# Side-chain changes in a minibinder against a Brevibacterium metalloprotease

The target was a metalloprotease from Brevibacterium, possibly a single domain of it.

Target sequence: MTERPAEGFGRLLVERSGGIGGMLLVWEVDIDASTRRDDLGPRIAELPWSDSRQSDDGPQTTGADRFAYLIESRFGRVRFGESQMPSEWKQLVDDVREVVEPQRRQPG

Starting binder sequence: SSLLRWLVRNGTPEDIDRLSPSDVEDVLVEIGRRYAGNDWLRIMAKRLIPFMRKFRKEFKNPKSKKEKAEKEEILRYFREDLKQLIEEARKQQ

Folding the sequences together gives this model.
């Protein structure tokens, strides 16, 4: 018998911005309708969501990352520069890229 | 046939990762010409071409290990942008 959360896992939004041309890529996944629901859903729910908190990776950063990620779900919202993204978040982004194609949007 | 056409039909991300700076510029110019009817492709090519030209001029003769590494890192970002342009161009087939 499988017990499902009352509200489900919801949608996941991954946005990559920056780059030399200012590209905006958006991946959006309805986790509850995805074939990866039973894999991605629990992983997303268990991630350490904290909105807009700054990453503290040491006294001197490597300089400005050209790519920045925003990851948003019903559980929260986080932002990382490419070089500051923790491995569990990077793996999530990689898995999302395998599930859906991005929408390609102009900046602004 | 052109490098753009080959990349659209056959190219892998690894092929794009091997492009020289001049190859990247040539492909960007051709994207702006051949896909001018796709607003996103036209606008992105128009933005990237002047940056690519400036990059090639500034990093023509890197003199130190640090400058060579910086050149390769900036080139990586151009190649990543180009991968997205190629994927969008494939949708126009």
């Amino acid at each position: 018998m499988t017990e499902r959360p009352a509200e489900g896992f919801g949608r996941l939004l991954v946005e990559r911005s920056g780059g030399i041309g200012g590209m905006l890529l958006v991946w959006e996944v309805d986790i509850d309708a995805s074939t990866r629901r039973d894999d991605l859903g629990p992983r997303i729910a268990e991630l350490p969501w904290s909105d807009s908190r700054q990453s503290d990776d040491g006294p001197q950063t490597t300089g400005a990352d050209r790519f920045a990620y925003l990851i948003e779900s019903r559980f929260g919202r986080v932002r990382f520069g490419e070089s500051q993204m923790p491995s569990e978040w990077k793996q999530l982004v990689d898995d999302v890229r395998e599930v859906v194609e991005p929408q390609r949007r102009q900046p602004g | 046939s052109s490098l753009l056409r080959w990349l659209v039909r056959n190219g892998t991300p690894e092929d794009i990762d091997r492009l020289s700076p001049s190859d990247v510029e040539d492909v960007l110019v051709e994207i702006g010409r051949r896909y001018a009817g796709n607003d996103w492709l036209r606008i992105m090519a128009k933005r990237l071409i002047p940056f690519m030209r400036k990059f090639r001029k500034e990093f023509k003769n890197p003199k130190s290990k640090k400058e060579k590494a910086e050149k390769e890192e900036i080139l990586r970002y151009f190649r990543e942008d180009l991968k997205q342009l190629i994927e969008e161009a494939r949708k126009q087939q």

All structures were generated by a model, and the effects on binding were predicted by scoring them, not measured.

## Contacts along the binder's fourth and fifth helices

Step 1 changed the starting binder, the first reference, by Ile43Tyr and Tyr77Asn, and predicted affinity fell sharply. Binder Ile43, in helix 4, had rested against target Gln106, while Tyr77, in helix 5, had lain against target Ile20, Arg66 and Phe67. The variant could not be placed reliably on the target. Trading a broad ring for a short amide was a plausible cause, although added bulk at position 43 may also have mattered.

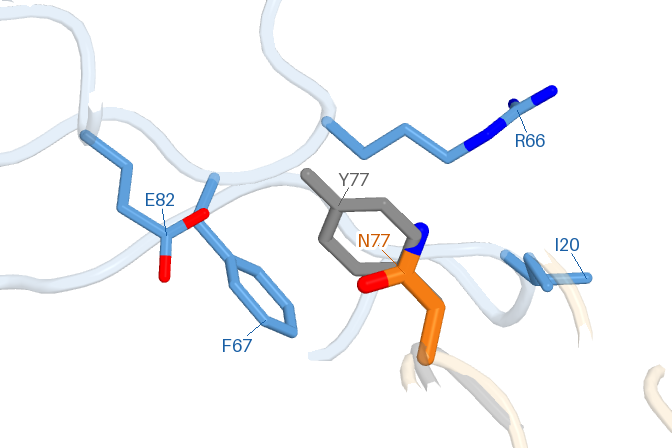
Tyr77Asn overlaid on the reference pose near target Ile20, Arg66, Phe67 and Glu82, with the old side chain gray, the new one orange and target residues blue. Throughout, dashed lines are the polar contacts of just the one model drawn; some don't hold up in repeat predictions, and the text doesn't count them.

In step 2, Ile43Thr came out ahead in the prediction and became the reference. The smaller, more polar threonine kept the contact with target Gln106 and may have been a better neighbor for its amide. Elsewhere, binder Trp40 gained a hydrogen bond to the backbone of target Arg105, while binder Asp81 lost one to the backbone of target Ile20, so the benefit may have been partly indirect.

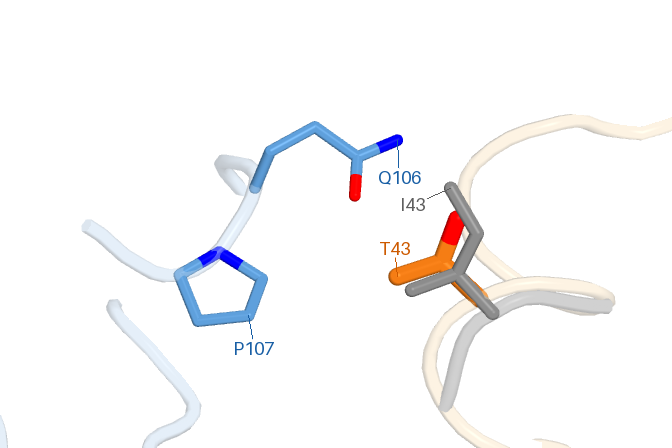
Ile43Thr beside target Gln106 and Pro107.

Step 3 combined Trp40Thr with Tyr77Asp and was far inferior by the score. Besides its backbone bond, binder Trp40 had leaned on target Met23, Arg104, Arg105 and Gln106. Binder Tyr77 had covered target Ile20, Arg66 and Phe67 and hydrogen-bonded to Glu82. No dependable arrangement emerged without the two rings. Either loss could have been responsible, and an aspartate near target Glu82 may have added repulsion.

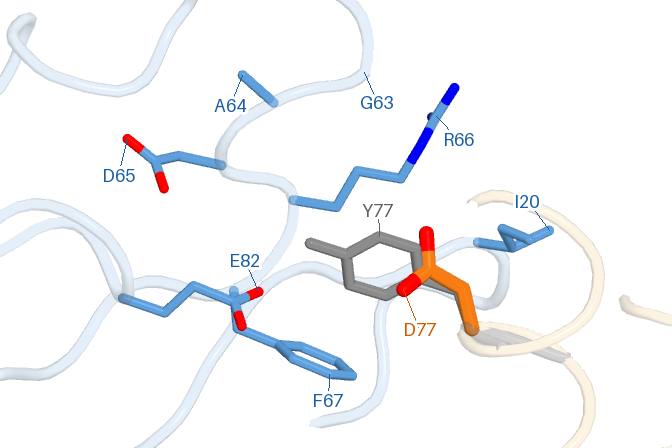
Tyr77Asp on the reference pose, with target residues including Ile20, Arg66, Phe67 and Glu82.

## Around target Met23

With Gln84Trp in step 4, predicted affinity dropped steeply. The binder's glutamine had sat against target Met23 and Leu25 and hydrogen-bonded to Arg104, serving both a nonpolar patch and its charged neighbor. The tryptophan variant had no convincing fit. Its rigid indole was probably too large, and it had no oxygen to accept a bond from the arginine.

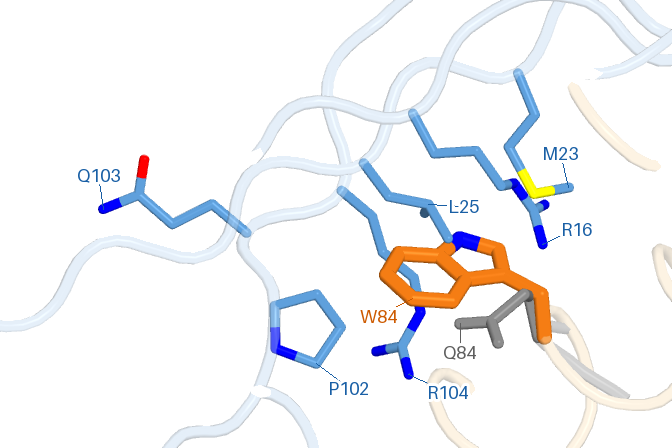
Gln84Trp on the reference pose, near target Met23, Leu25 and Arg104.

Step 5 paired Asp81Tyr with Glu87Trp and came out far behind in the prediction. Binder Asp81 had hydrogen-bonded to the backbone of target Gly21 and touched Met23, whereas binder Glu87 had only grazed target Arg104. The variant's placement was uncertain. Glycine leaves its backbone accessible to a short polar side chain, which made the loss of aspartate the likelier cause, but neither change was tested alone.

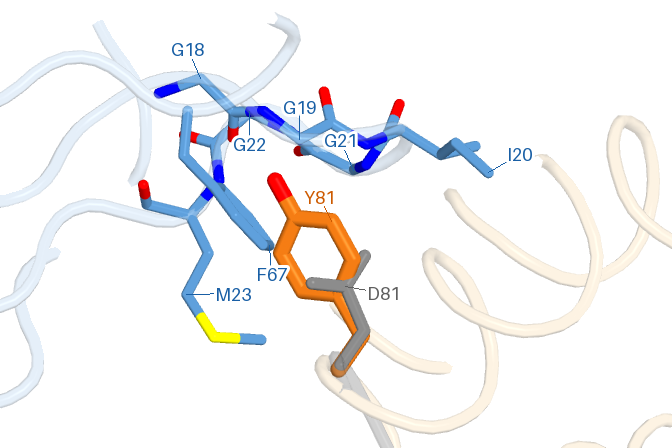
Asp81Tyr on the reference pose, beside target Gly18 through Met23 and Phe67.

Leu85Phe, in step 6, lowered predicted affinity greatly. The binder's leucine had made a nonpolar contact with target Met23, and with phenylalanine the model found no trustworthy complex. Both side chains are hydrophobic, so the difficulty was probably one of shape: a larger, flat ring may not have fitted where the branched leucine did.

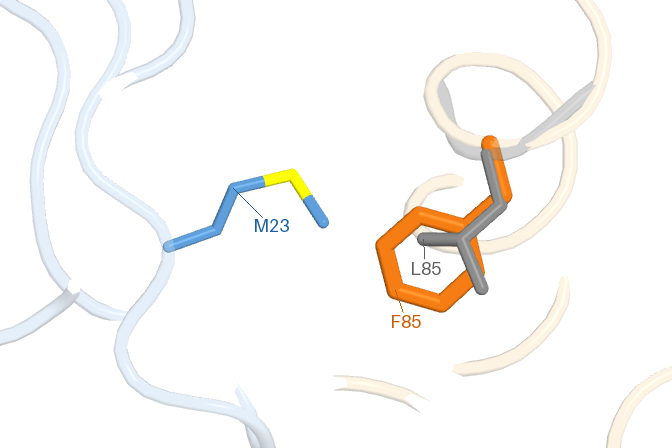
Leu85Phe on the reference pose, next to target Met23.

## The target segment from Arg104 to Gln106

Step 7 introduced Asp39Glu, and predicted affinity stayed about level, leaving the reference as it was. Both versions of this helix 4 residue merely brushed target Gln106. The extra methylene preserved the charge and reached no new partner, as might be expected at the rim of an interface.

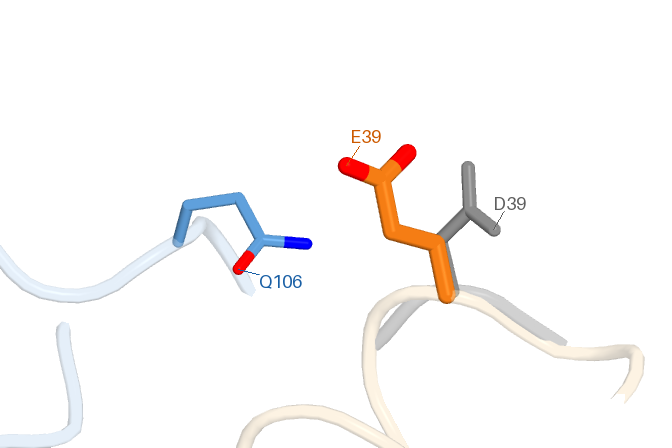
Asp39Glu near target Gln106.

In step 8, Trp40Tyr was much inferior by the score. The binder's tryptophan had spanned target Met23 and Arg104 through Gln106, with a hydrogen bond to the Arg105 backbone. Tyrosine is also aromatic and can also donate a hydrogen bond, yet it gave no reliable binding geometry. Its hydroxyl lies in a different place from the indole nitrogen and may have lacked a partner.

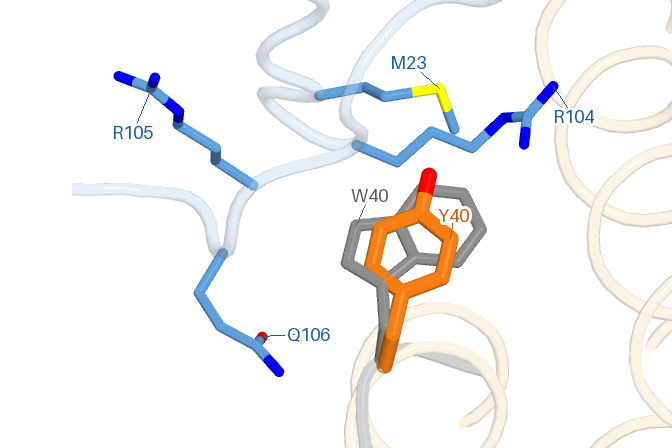
Trp40Tyr on the reference pose, among target Met23, Arg104, Arg105 and Gln106.

## The target's Ile20 loop and its surroundings

Predicted affinity fell a long way with Leu48His in step 9. Binder Leu48, in helix 4, had nestled against target Ile20 and Gly21. The new complex was too uncertain to interpret, but a polar imidazole is costly to remove from water and would probably be a poor match for the isoleucine's hydrocarbon surface.

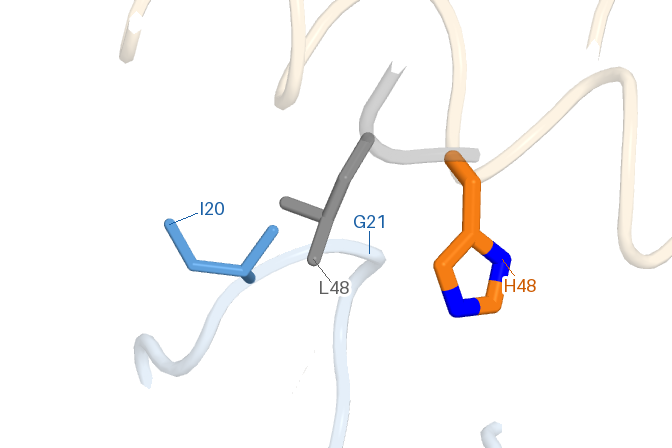
Leu48His beside target Ile20 and Gly21.

Step 10 made Thr43Val and Gln84Ser together, and the pair landed far behind in the prediction. Binder Thr43 had touched target Gln106, and binder Gln84 had reached target Met23, Leu25 and Arg104. The variant had no well-defined position. Valine is close to threonine in size, whereas serine is much shorter than glutamine, so lost reach at position 84 seemed the likelier explanation, though the effects could not be separated.

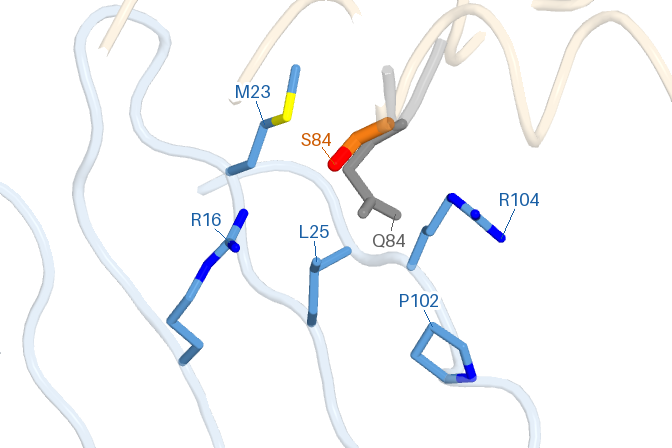
Gln84Ser with nearby target residues including Met23, Leu25 and Arg104.

Arg47Tyr, in step 11, brought a large fall in predicted affinity. The binder's arginine had linked two target loops, hydrogen-bonding to the Gly21 backbone while lying against Pro107. The model could not settle the variant on the target. A stiff ring presumably could not reproduce the combination of a long, flexible chain and a tip rich in hydrogen-bond donors.

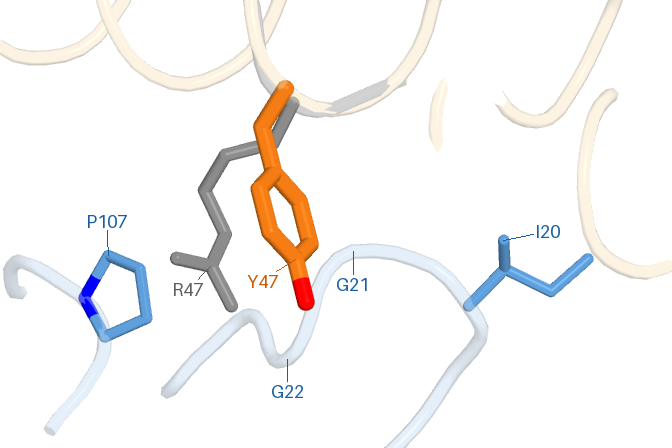
Arg47Tyr on the reference pose, near target Ile20, Gly21, Gly22 and Pro107.

In step 12, Ile74Leu raised predicted affinity and joined Thr43 in the reference. The isoleucine, in binder helix 5, had only skimmed target Ile20, and leucine lightly touched both Ile20 and Arg66. Moving the branch point away from the backbone generally suits a helix and may have eased the local fit. Such faint contacts did not explain the gain by themselves.

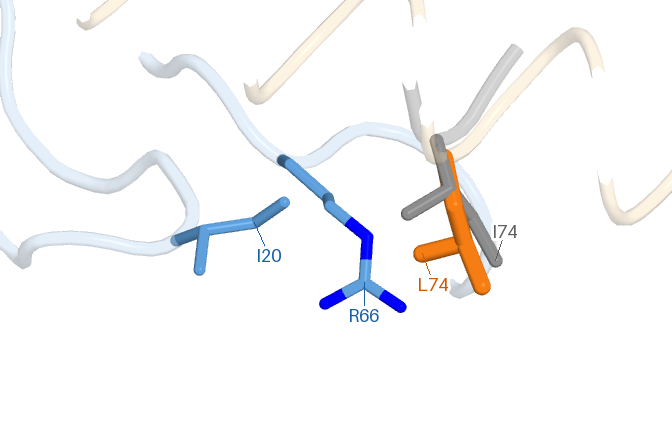
Ile74Leu near target Ile20 and Arg66.

## Between target Arg104 and the Ile20 loop

Step 13, Glu88Ser, was roughly even by the score and was not kept. Serine still touched target Arg104 but gave up the glutamate's salt bridge to it. Meanwhile, binder Asp81 regained its bond to the target Ile20 backbone, and binder Lys91 no longer sat near the like-charged Arg104. Binder Glu87 settled against that arginine but also approached the negative target Glu101. These shifts may have canceled out, or the salt bridge may have been worth little.

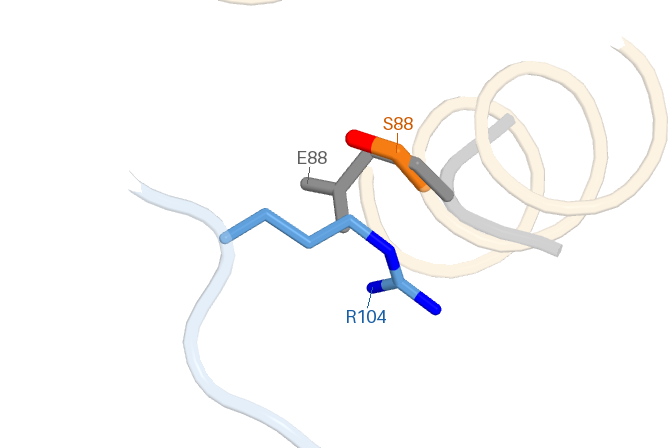
Glu88Ser beside target Arg104.

Trp40Tyr and Arg47Ile, combined in step 14, came out far behind in the prediction. The original binder residues had hydrogen-bonded to the target backbone at Arg105 and Gly21, respectively, and no credible complex was modeled without them. Isoleucine's side chain cannot form such a bond, but Trp40Tyr had already been very damaging alone, so this step said little about position 47.

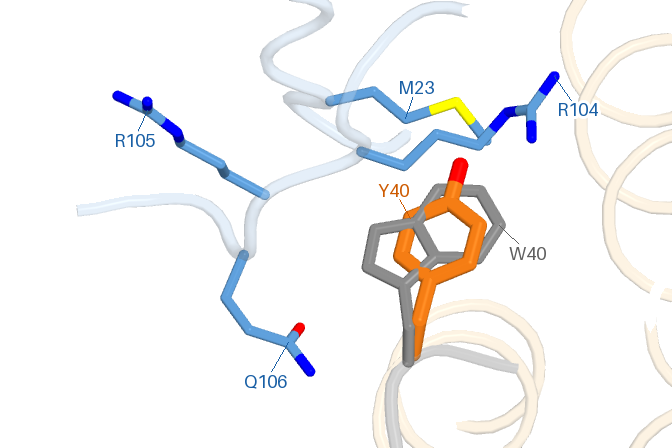
Trp40Tyr overlaid on the reference pose, facing target Met23 and Arg104 through Gln106.

Step 15 joined Trp40Phe with Phe51Ala. The variant was superior by the score, and both changes entered the reference. Binder Phe40 kept the contacts with target Met23, Arg104, Arg105 and Gln106 without the backbone hydrogen bond, while Ala51 retained only a trace of the old ring's contact with target Ile20. Binder Met44 gained a contact with target Gln106, and binder Asp81 recovered its bond to the Ile20 backbone.

The smaller side chains may have let the helices seat better, though neither change could be credited alone. The contrast with tyrosine at position 40 suggested that its hydroxyl had been the problem, with the caveat that tyrosine was never tried alongside Ala51.

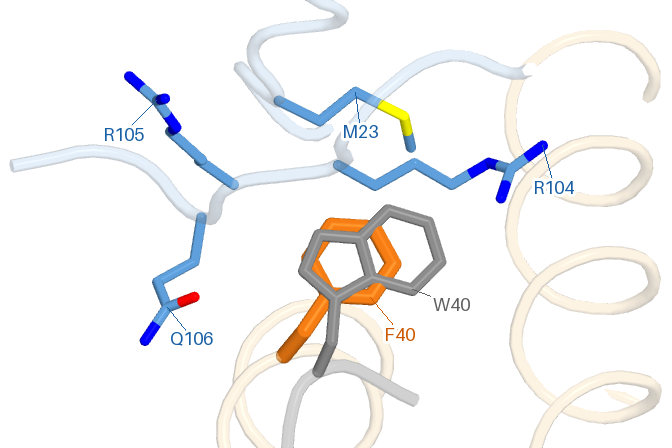
Trp40Phe among target Met23, Arg104, Arg105 and Gln106.

With Arg47Met in step 16, predicted affinity fell heavily. The binder's arginine had still been bonded to the target Gly21 backbone and in contact with Pro107, and its replacement left the docking unresolved. Methionine is long and flexible but lacks the charge and the hydrogen-bond donors. Together with the tyrosine result, this pointed to a need for the guanidinium group.

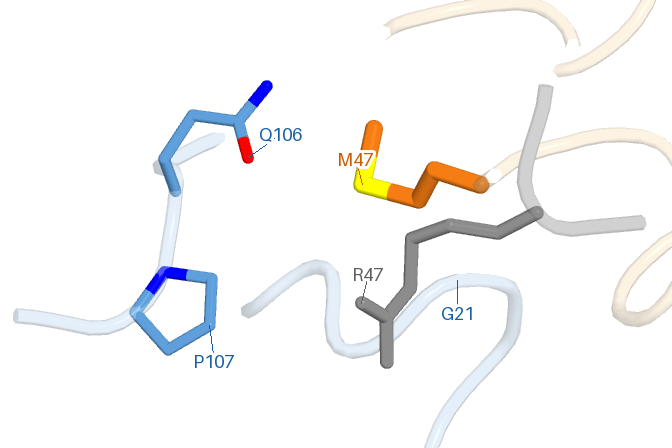
Arg47Met near target Gly21, Gln106 and Pro107.

## The target's Leu25 patch and the interface rim

Gln84Glu, in step 17, left predicted affinity essentially unchanged and was not carried forward. The similarly shaped glutamate stayed against target Met23 and Leu25, formed salt bridges with Arg97 and Arg104, and made a backbone hydrogen bond to the latter. Binder Asp81, however, lost its bond to the target Ile20 backbone. That loss, or the cost of stripping water from a charge, may have offset the new pairings.

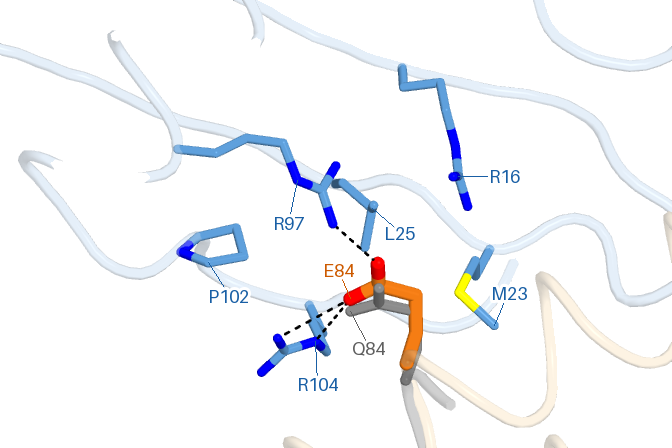
Gln84Glu with target residues including Met23, Leu25, Arg97 and Arg104.

In step 18, Gln84Tyr proved far inferior by the score. The glutamine's contacts with target Met23, Leu25 and Arg104 gave way to a complex that could not be modeled with any assurance. As with tryptophan, the ring was probably too bulky. Of the replacements tried here, only glutamate preserved glutamine's shape, and only glutamate was tolerated.

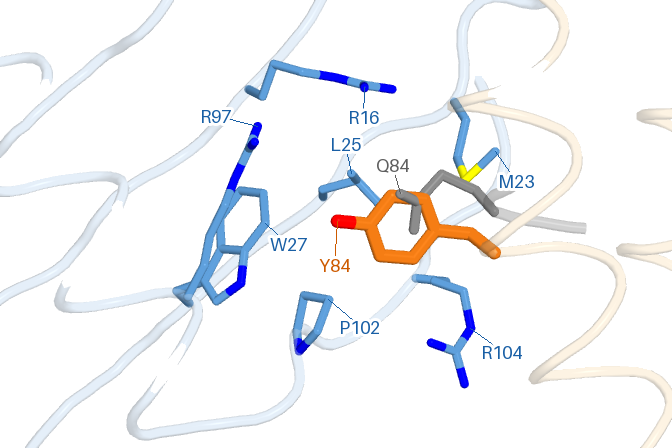
Gln84Tyr on the reference pose, near target Met23, Leu25, Trp27 and Arg104.

Step 19 tried Glu72Arg, which came out about level in the prediction, so the reference stood. Neither side chain at this position in binder helix 5 made a lasting contact with the target, which probably explained why even a charge reversal mattered so little.

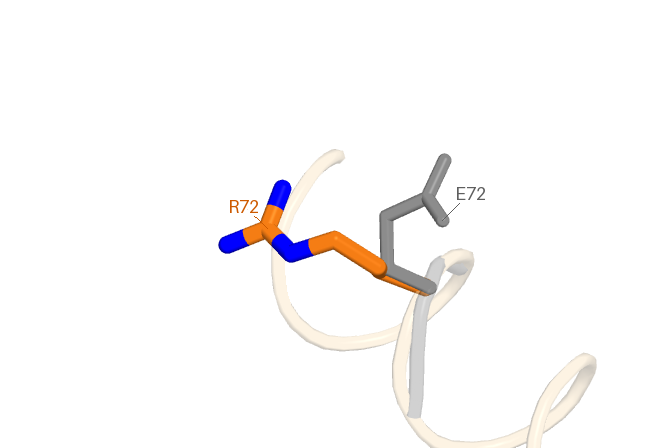
Glu72Arg, with no target residue close enough to be drawn.

## What the target wants from a binder

The best design overall came from step 15 and carried Trp40Phe, Ile43Thr, Phe51Ala and Ile74Leu. Its predicted affinity was far above that of the start, and its interface was modeled with confidence.

Final binder sequence: SSLLRWLVRNGTPEDIDRLSPSDVEDVLVEIGRRYAGNDFLRTMAKRLIPAMRKFRKEFKNPKSKKEKAEKEELLRYFREDLKQLIEEARKQQ

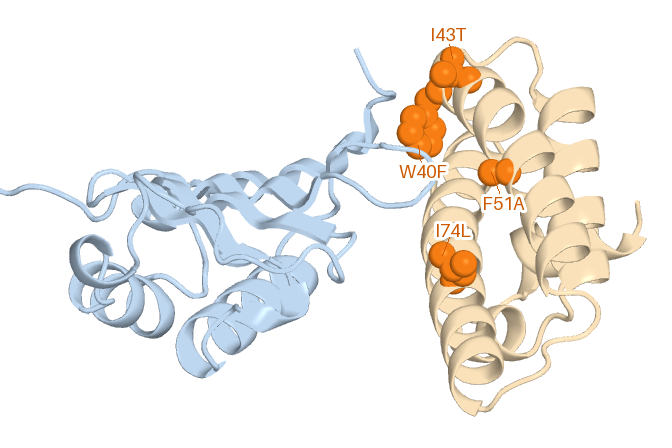
The whole final complex, with the target pale blue, the binder pale orange and the side chains that differ from the start as orange spheres.

The predictions favored close nonpolar cover for target Ile20 and Met23, combined with hydrogen bonds to the backbone of the same loop. Binder Leu48, Tyr77 and Phe78 surrounded the isoleucine, binder Phe40, Met44 and Leu85 met the methionine, and binder Arg47 and Asp81 supplied the bonds. The support for Tyr77 and Asp81 came from contacts and paired changes only, and Met44 and Phe78 were never varied.

On the binder, the predictions preferred arginine at 47, leucine at 48, 74 and 85, threonine over isoleucine at 43, and glutamine or glutamate at 84. Position 40 suited an aromatic ring without a hydroxyl, either tryptophan or, together with Ala51, phenylalanine. The changes to avoid were tyrosine at 40, tyrosine or methionine at 47, histidine at 48, and aromatic bulk at 84 or 85. Adding or removing salt bridges around target Arg104 made little difference to predicted affinity, which appeared to depend more on side-chain shape and a close fit to the target's Ile20 loop.